Client: The target is an archaeal carboxylesterase: MRDPLVVEPSGEHDSSIIWMHGLGASAFDFYDMPRIIQRPGTRWIFPNAPVRPVTLNNGWKMPSWFDIRFLAESPEDRGRECPVEAEESSQIIRSLIQSEHEKGIPYDRIVLVGFSQGGAMSLYTGCRYPNRLGGMICLSGYLLFHDTHMGDSNDANRNTPILICHGNRDDMVPFWAAQESFHFLKEGGWPVDFEEYPIFHEISMSEIEKVGNFLSDILD

The starting nanobody, numbered sequentially along its chain, is: QVQLQESGGGLVQPGGSLRLSCAASGFTLDDYPISWVRQAPGEGREWVSDINVKGDLAFYADSVKGRFTIARDNVKNTLYLLMDSLKSDDTAVYYCARPLKKGSYGGPDSFHWGQGTQVTVSS

Backbone model:
Amino acid sequence: MRDPLVVEPSGEHDSSIIWMHGLGASAFDFYDMPRIIQRPGTRWIFPNAPVRPVTLNNGWKMPSWFDIRFLAESPEDRGRECPVEAEESSQIIRSLIQSEHEKGIPYDRIVLVGFSQGGAMSLYTGCRYPNRLGGMICLSGYLLFHDTHMGDSNDANRNTPILICHGNRDDMVPFWAAQESFHFLKEGGWPVDFEEYPIFHEISMSEIEKVGNFLSDILD
Amino acid sequence: QVQLQESGGGLVQPGGSLRLSCAASGFTLDDYPISWVRQAPGEGREWVSDINVKGDLAFYADSVKGRFTIARDNVKNTLYLLMDSLKSDDTAVYYCARPLKKGSYGGPDSFHWGQGTQVTVSS
Repeated sequence: MRDPLVVEPSGEHDSSIIWMHGLGASAFDFYDMPRIIQRPGTRWIFPNAPVRPVTLNNGWKMPSWFDIRFLAESPEDRGRECPVEAEESSQIIRSLIQSEHEKGIPYDRIVLVGFSQGGAMSLYTGCRYPNRLGGMICLSGYLLFHDTHMGDSNDANRNTPILICHGNRDDMVPFWAAQESFHFLKEGGWPVDFEEYPIFHEISMSEIEKVGNFLSDILD
Repeated sequence: QVQLQESGGGLVQPGGSLRLSCAASGFTLDDYPISWVRQAPGEGREWVSDINVKGDLAFYADSVKGRFTIARDNVKNTLYLLMDSLKSDDTAVYYCARPLKKGSYGGPDSFHWGQGTQVTVSS
């Protein structure tokens, strides 16, 4: 397992962000976010996903939080994502949360953020975590395993703020998947906010500004 | 036009060393993190190493850690892979790869690829 990249706070450490990259990327992908969002007391952690064969990509070995077997073409598609690998990756993220807490950071000052597959891991891990987190942010991702989510969820995070941001022209994670994720969480009682942008599978500056505002709302 | 051209491959004995180069044109390396990826005969591609824009942080696959070193020279617009202690399992075509854009990694189509250079480790 590759060590995470860490950006140390410039001020007194009072919060932590764990930011998960997308399929085939690395910790480098969002390493510039601390300079853009600028939070002096925040420690930023960018973990690397395990390198594993990805079925969708003909078994090519690349950084991946979980295997994806095929592209979703409709809401009825099932069995695309590997639950065992998602849980293995969640254990990695949980160990990072615990490590930040051991440094003196309250759990509710720790925020999970992710893009694409990493966004899915933000929701998966955050909703199941047994201590109240500061928030979960899912960028161009989706909610994993709808059938088991309610049973696997932990009450500690039932009131934790969630932000979902998504391109309405996304050609990799279709917009309907984000809408389903939002409606599922909202109907399940989570305090979820949803923002769409006229972009593809990518991040805009307007979206980054929304993320920064959300972080300020929950941590300041 | 974006182009990546690998060179420096060849035949080498187990335990030997090679230095691969990747010359970039049509863009400047100092704007992009860059990767080495390899493809063994009959297998899918395998990520090997990547390096940040500045060139001071690098990651390696477990299979090559401690044996391979990635470097970049942004003045020469060139990426390097120094391979030491080569094994038969390192036999592959080696590609350099540059992401198309930030945040849009969906697999092989999310990268510009070079043509590759063959490395063969054989007694």

Consultant: Every structure and binding effect here is predicted from computer models of the complex, and none is measured.

Client: What does D50I+F59M do in the binder's CDR2?

Consultant: Binder D50 hydrogen-bonds to target S26 and touches F28, while binder F59 lies against target R2, L5, A27, F28 and N48. Predicted affinity decreases sharply, and no reliable pose emerges. Losing the hydrogen bond, the broad aromatic contact or both could be responsible.

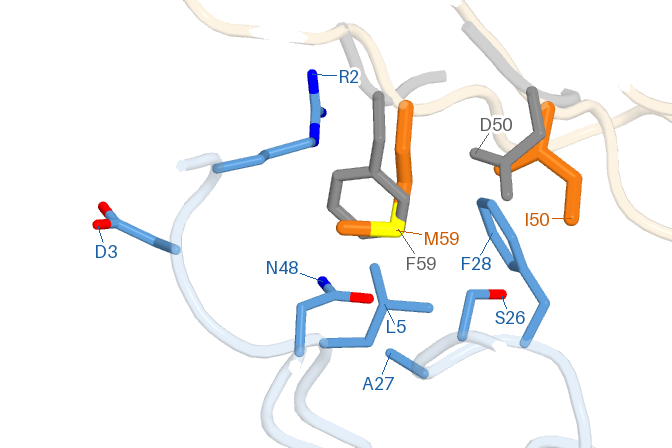
D50I+F59M near target S26, A27 and F28, with old side chains gray, new ones orange and target residues blue. In every panel, a dashed line is a polar contact in that particular model; the discussion ignores those that don't recur across predictions.

Client: And A58F+G103K?

Consultant: Binder A58 grazes target F28, and the backbone of G103, in CDR3, hydrogen-bonds to target D29. The modelled interaction gets weaker. The binder's placement is uncertain, so contacts cannot tell us why.

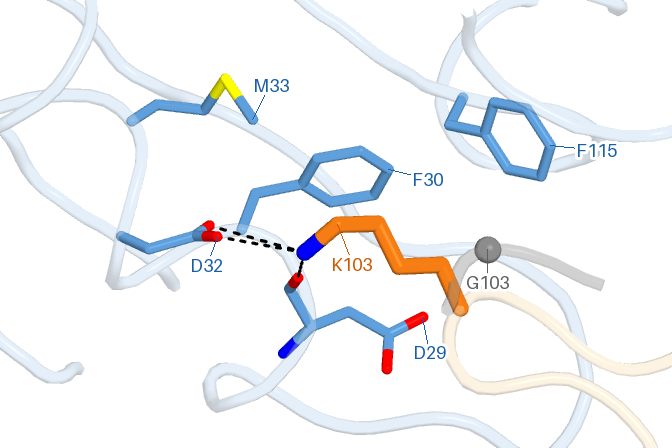
G103K beside target D29, F30 and D32.

Client: How about L57R+F59E?

Consultant: In CDR2, L57 rests on target F28 and Y31, beside the patch that binder F59 covers. This design is predicted to bind far more weakly, with no dependable pose. Charged side chains may be poor substitutes for hydrophobic ones against those rings.

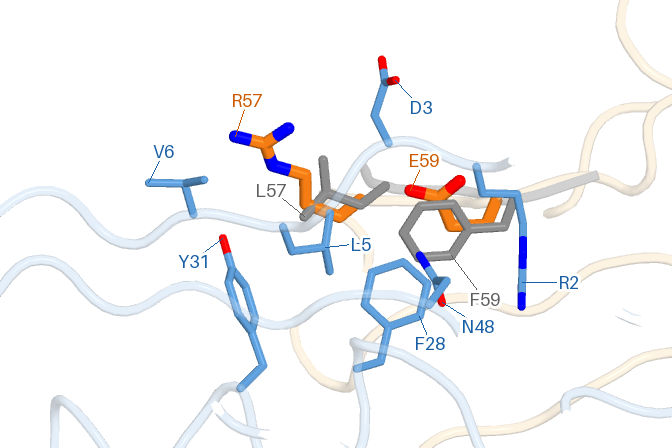
L57R+F59E with target R2, L5, F28 and Y31.

Client: What about I51T+N52V?

Consultant: Both CDR2 residues meet target F28, I51 only marginally. The pair is computed to be strongly unfavorable. Without a trustworthy pose, I can only suggest that the edits disturb the loop's fit around that ring.

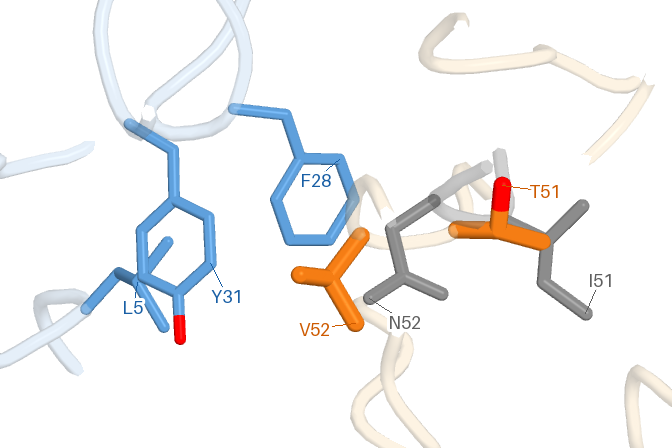
I51T+N52V near target L5, F28 and Y31.

Client: What happens with S104F+F111T in CDR3?

Consultant: Binder S104 hydrogen-bonds to the backbone of target H201, and binder F111 brushes target G24. Predicted affinity drops steeply, leaving the starting design as the incumbent. No clear pose forms. Phenylalanine cannot make serine's side-chain bond, though removing the ring at 111 could also matter.

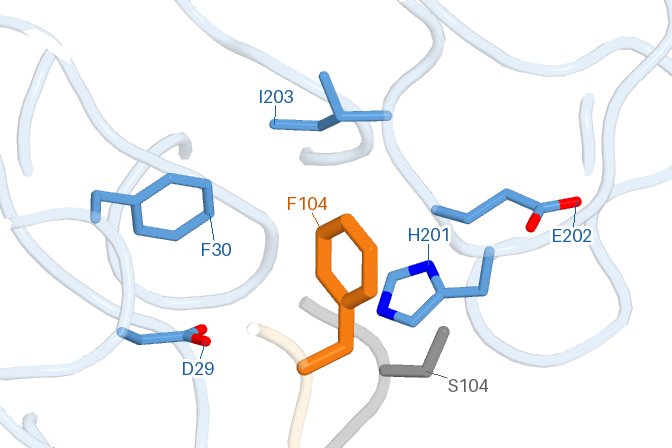
S104F, overlaid on the earlier design's pose, near target H201, E202 and I203.

Client: And P33I+K102R?

Consultant: P33, in CDR1, has no steady partner. K102, in CDR3, forms a salt bridge with target D32 and a hydrogen bond to the backbone of D29. The modelled interaction gets much stronger, and this becomes the incumbent. Binder I33 now reaches target F28, while R102 keeps the salt bridge without the backbone bond. Added hydrophobic contact is a plausible cause, but neither edit is tested alone.

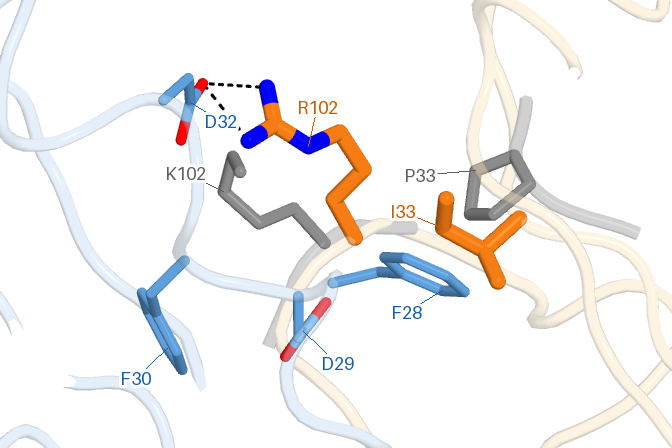
P33I+K102R with target F28, D29 and D32.

Client: What does A58P+S104R do?

Consultant: In the incumbent, A58 only skims target F28, as S104 does target H201. The edits are predicted to diminish binding greatly and are dropped. The pose is unresolved. Proline might distort the CDR2 backbone, but its effect cannot be separated from arginine's.

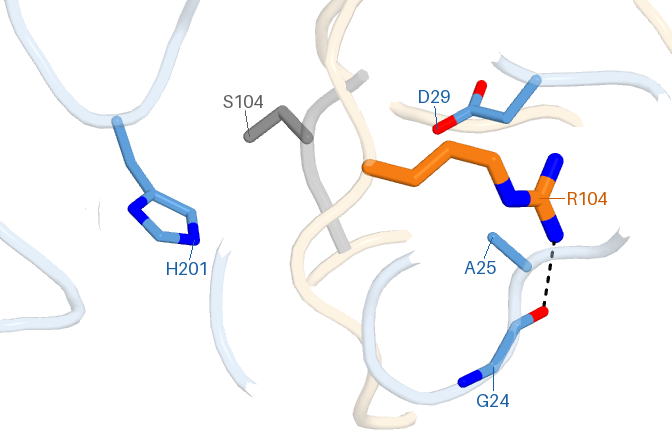
S104R near target G24, A25, D29 and H201.

Client: And G103Y+S104R?

Consultant: Binder G103 offers just its backbone bond to target D29, and S104 its faint contact with target H201. This design is predicted to bind far more tightly and takes over as incumbent. Y103 nestles against target D29, F30, F115 and I203. R104 touches target A25, hydrogen-bonds to S26, and holds D29 through a salt bridge and a backbone bond. Binder G106 also gains a backbone bond to target L23. The ring probably fills a hydrophobic patch while arginine complements the acid. Evidently S104R is tolerated here, which casts suspicion on A58P in the previous design.

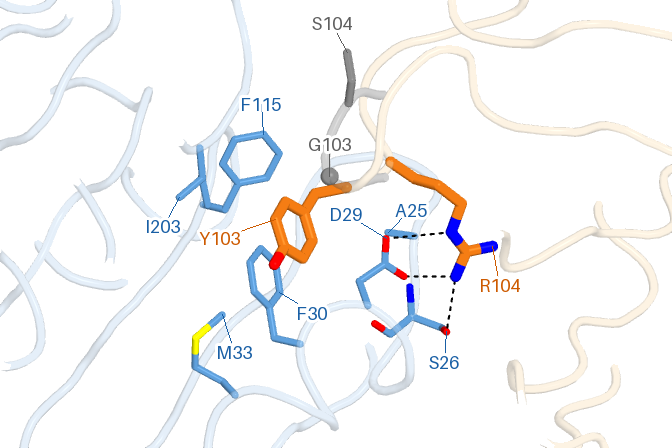
G103Y+S104R among target S26, D29, F30, F115 and I203.

Client: How does I33E+A58R fare?

Consultant: Binder I33 sits against target F28, which binder A58 hardly reaches. Predicted affinity decreases greatly, so the incumbent stays. E33 still meets that ring but brings negative charge close to target D29, suggesting repulsion. R58 adds little contact, and binder D50 loses its bond to target S26.

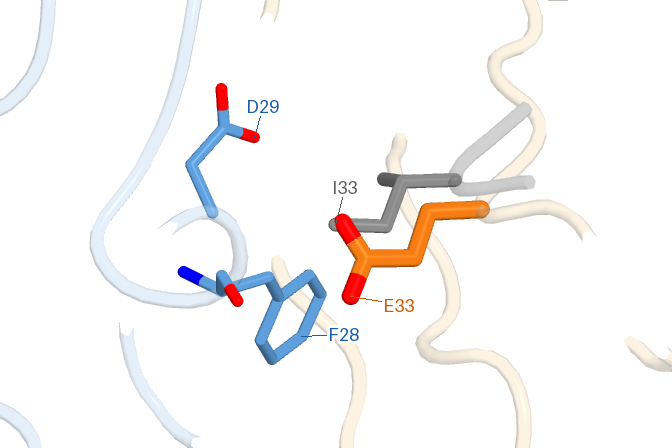
I33E beside target F28 and D29.

Client: What about K101R+G107S?

Consultant: In CDR3, K101 leans on target E202, and G107 lightly touches target N57 and W60. The pair is predicted to boost binding and is carried forward. R101 forms a salt bridge with target D171 and lies against F200, while S107 stays peripheral. Binder G106 gains a backbone bond to target N57, which binder P108 stops touching. Arginine's reach and flat charged tip may suit an acid beside a ring, although serine could contribute by shaping the loop.

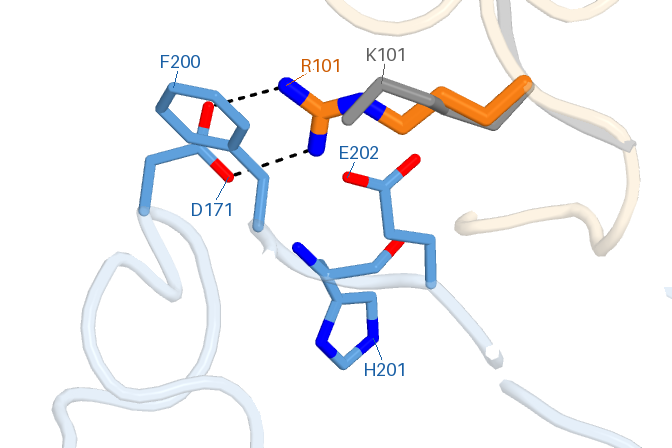
K101R with target D171, F200 and E202.

Client: And Y103R+P108Y?

Consultant: Binder Y103 covers target D29, F30, F115 and I203, and P108 rests on target W60. The modelled interaction becomes much weaker than the incumbent's. R103 finds no stable partner, while Y108 meets target G24 and bonds backbone to backbone with L23. Vacating the hydrophobic patch probably costs more than those contacts return.

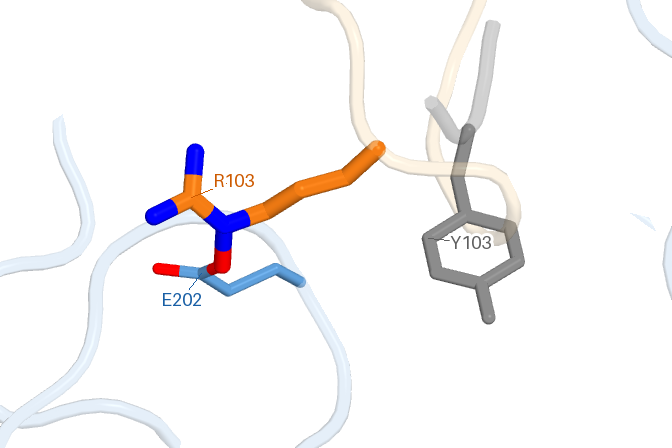
Y103R near target E202, with the old binder overlaid on the new pose.

Client: What comes of R101V+G106M?

Consultant: Binder R101 engages target D171 and F200, and the backbone of G106 bonds to target L23 and N57. The combination is computed to be highly unfavorable. V101 loses steady contact. M106 touches target L23, M172 and H201, but its backbone bond to L23 is gone. Either loss could explain the decline.

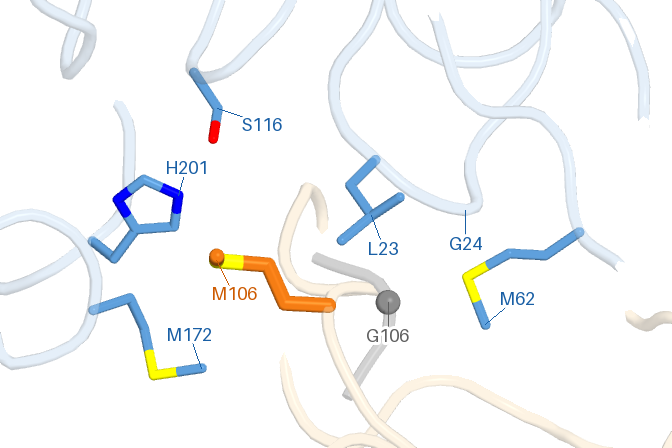
G106M among target L23, M172 and H201.

Client: How about S107D+P108R?

Consultant: Binder S107 grazes target N57, W60 and M172, while P108 contacts target W60. Predicted affinity falls sharply. D107 hydrogen-bonds to target L23, S116 and H201, and R108 forms a salt bridge with target D29. However, the pose shifts, separating binder R101 from target F200 and breaking the bridge from binder R102 to target D32. The new bonds seem not to repay that disruption.

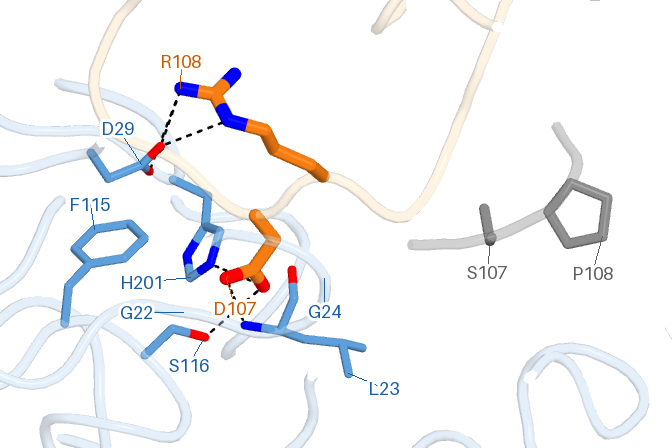
S107D+P108R near target L23, D29, S116 and H201, with the old binder overlaid on the new pose.

Client: And I51F+G106Y?

Consultant: Binder I51 has minimal contact with target F28, and G106 has its backbone bonds to target L23 and N57. The design is predicted to bind much more weakly. F51 remains marginal, while Y106 keeps those bonds and reaches target G24, W60 and M62. In the binder's framework, though, V37 loses target W60, and W47 loses target V51 and P63. The added bulk may displace the framework.

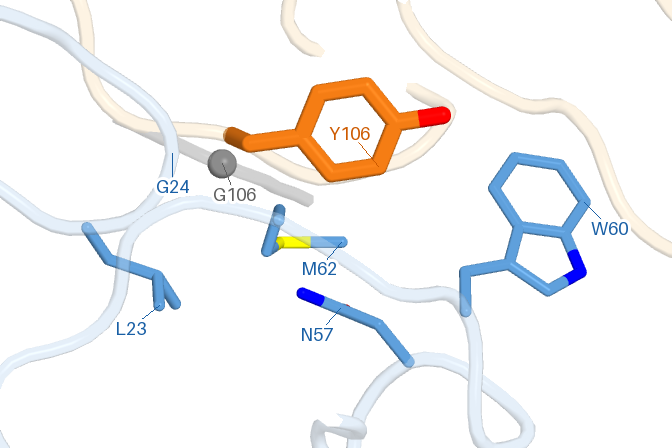
G106Y with target L23, N57, W60 and M62.

Client: What does Y103H+G106D do?

Consultant: Binder Y103 occupies the patch around target F30, and G106 links to target L23 and N57. Predicted affinity decreases, and the incumbent stands. H103 retains tyrosine's neighbors and hydrogen-bonds to target D29. D106 loses the backbone bond to target L23, and binder R101 loses its bridge to target D171. Those losses, or the smaller and more polar ring, may account for it.

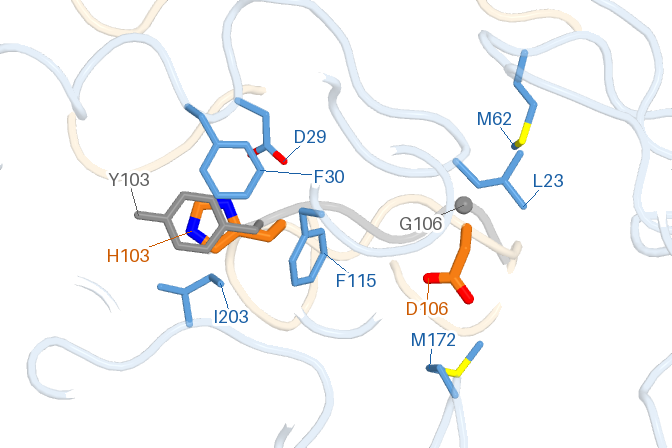
Y103H+G106D near target L23, D29, F30 and F115.

Client: Which design is best overall?

Consultant: The one carrying P33I+K101R+K102R+G103Y+S104R+G107S, predicted to bind far more tightly than the start: QVQLQESGGGLVQPGGSLRLSCAASGFTLDDYIISWVRQAPGEGREWVSDINVKGDLAFYADSVKGRFTIARDNVKNTLYLLMDSLKSDDTAVYYCARPLRRYRYGSPDSFHWGQGTQVTVSS

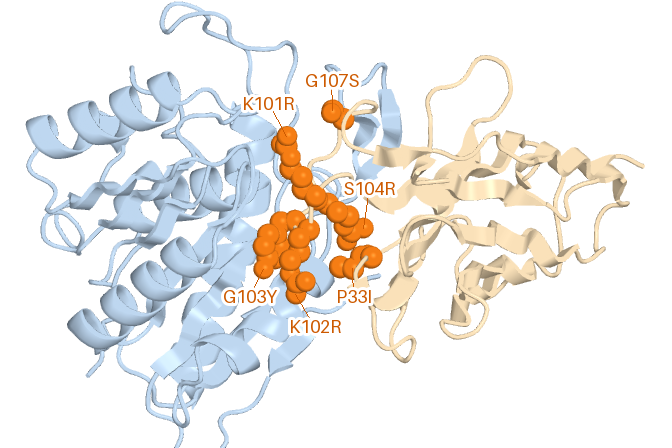
The whole final complex, with the target pale blue, the binder pale orange and side chains that differ from the start as orange spheres.

Client: So what does this target want from a binder?

Consultant: The edits come in pairs, so individual preferences are inferred. The predictions favor surrounding target F28 with hydrophobic binder residues I33, L57 and F59, alongside polar D50 and N52. In CDR3, they favor arginines at 101, 102 and 104, facing target D171, D32 and D29 respectively, and tyrosine at 103 against target F30, F115 and I203. Binder Y105 covers target L23, M172 and H201, and glycine appears to suit 106, where the backbone does the bonding. Target W60 is cradled by binder V37, R45, P108, F111 and W113, while framework R45 and W47 pair their backbones with target K61.

The predictions argue against an acid at binder position 33, charges at 57 and 59, lysine or arginine at 103, and replacing A58, G106 or P108. They favor adding contacts where the existing salt bridges, backbone bonds and framework packing can stay in place.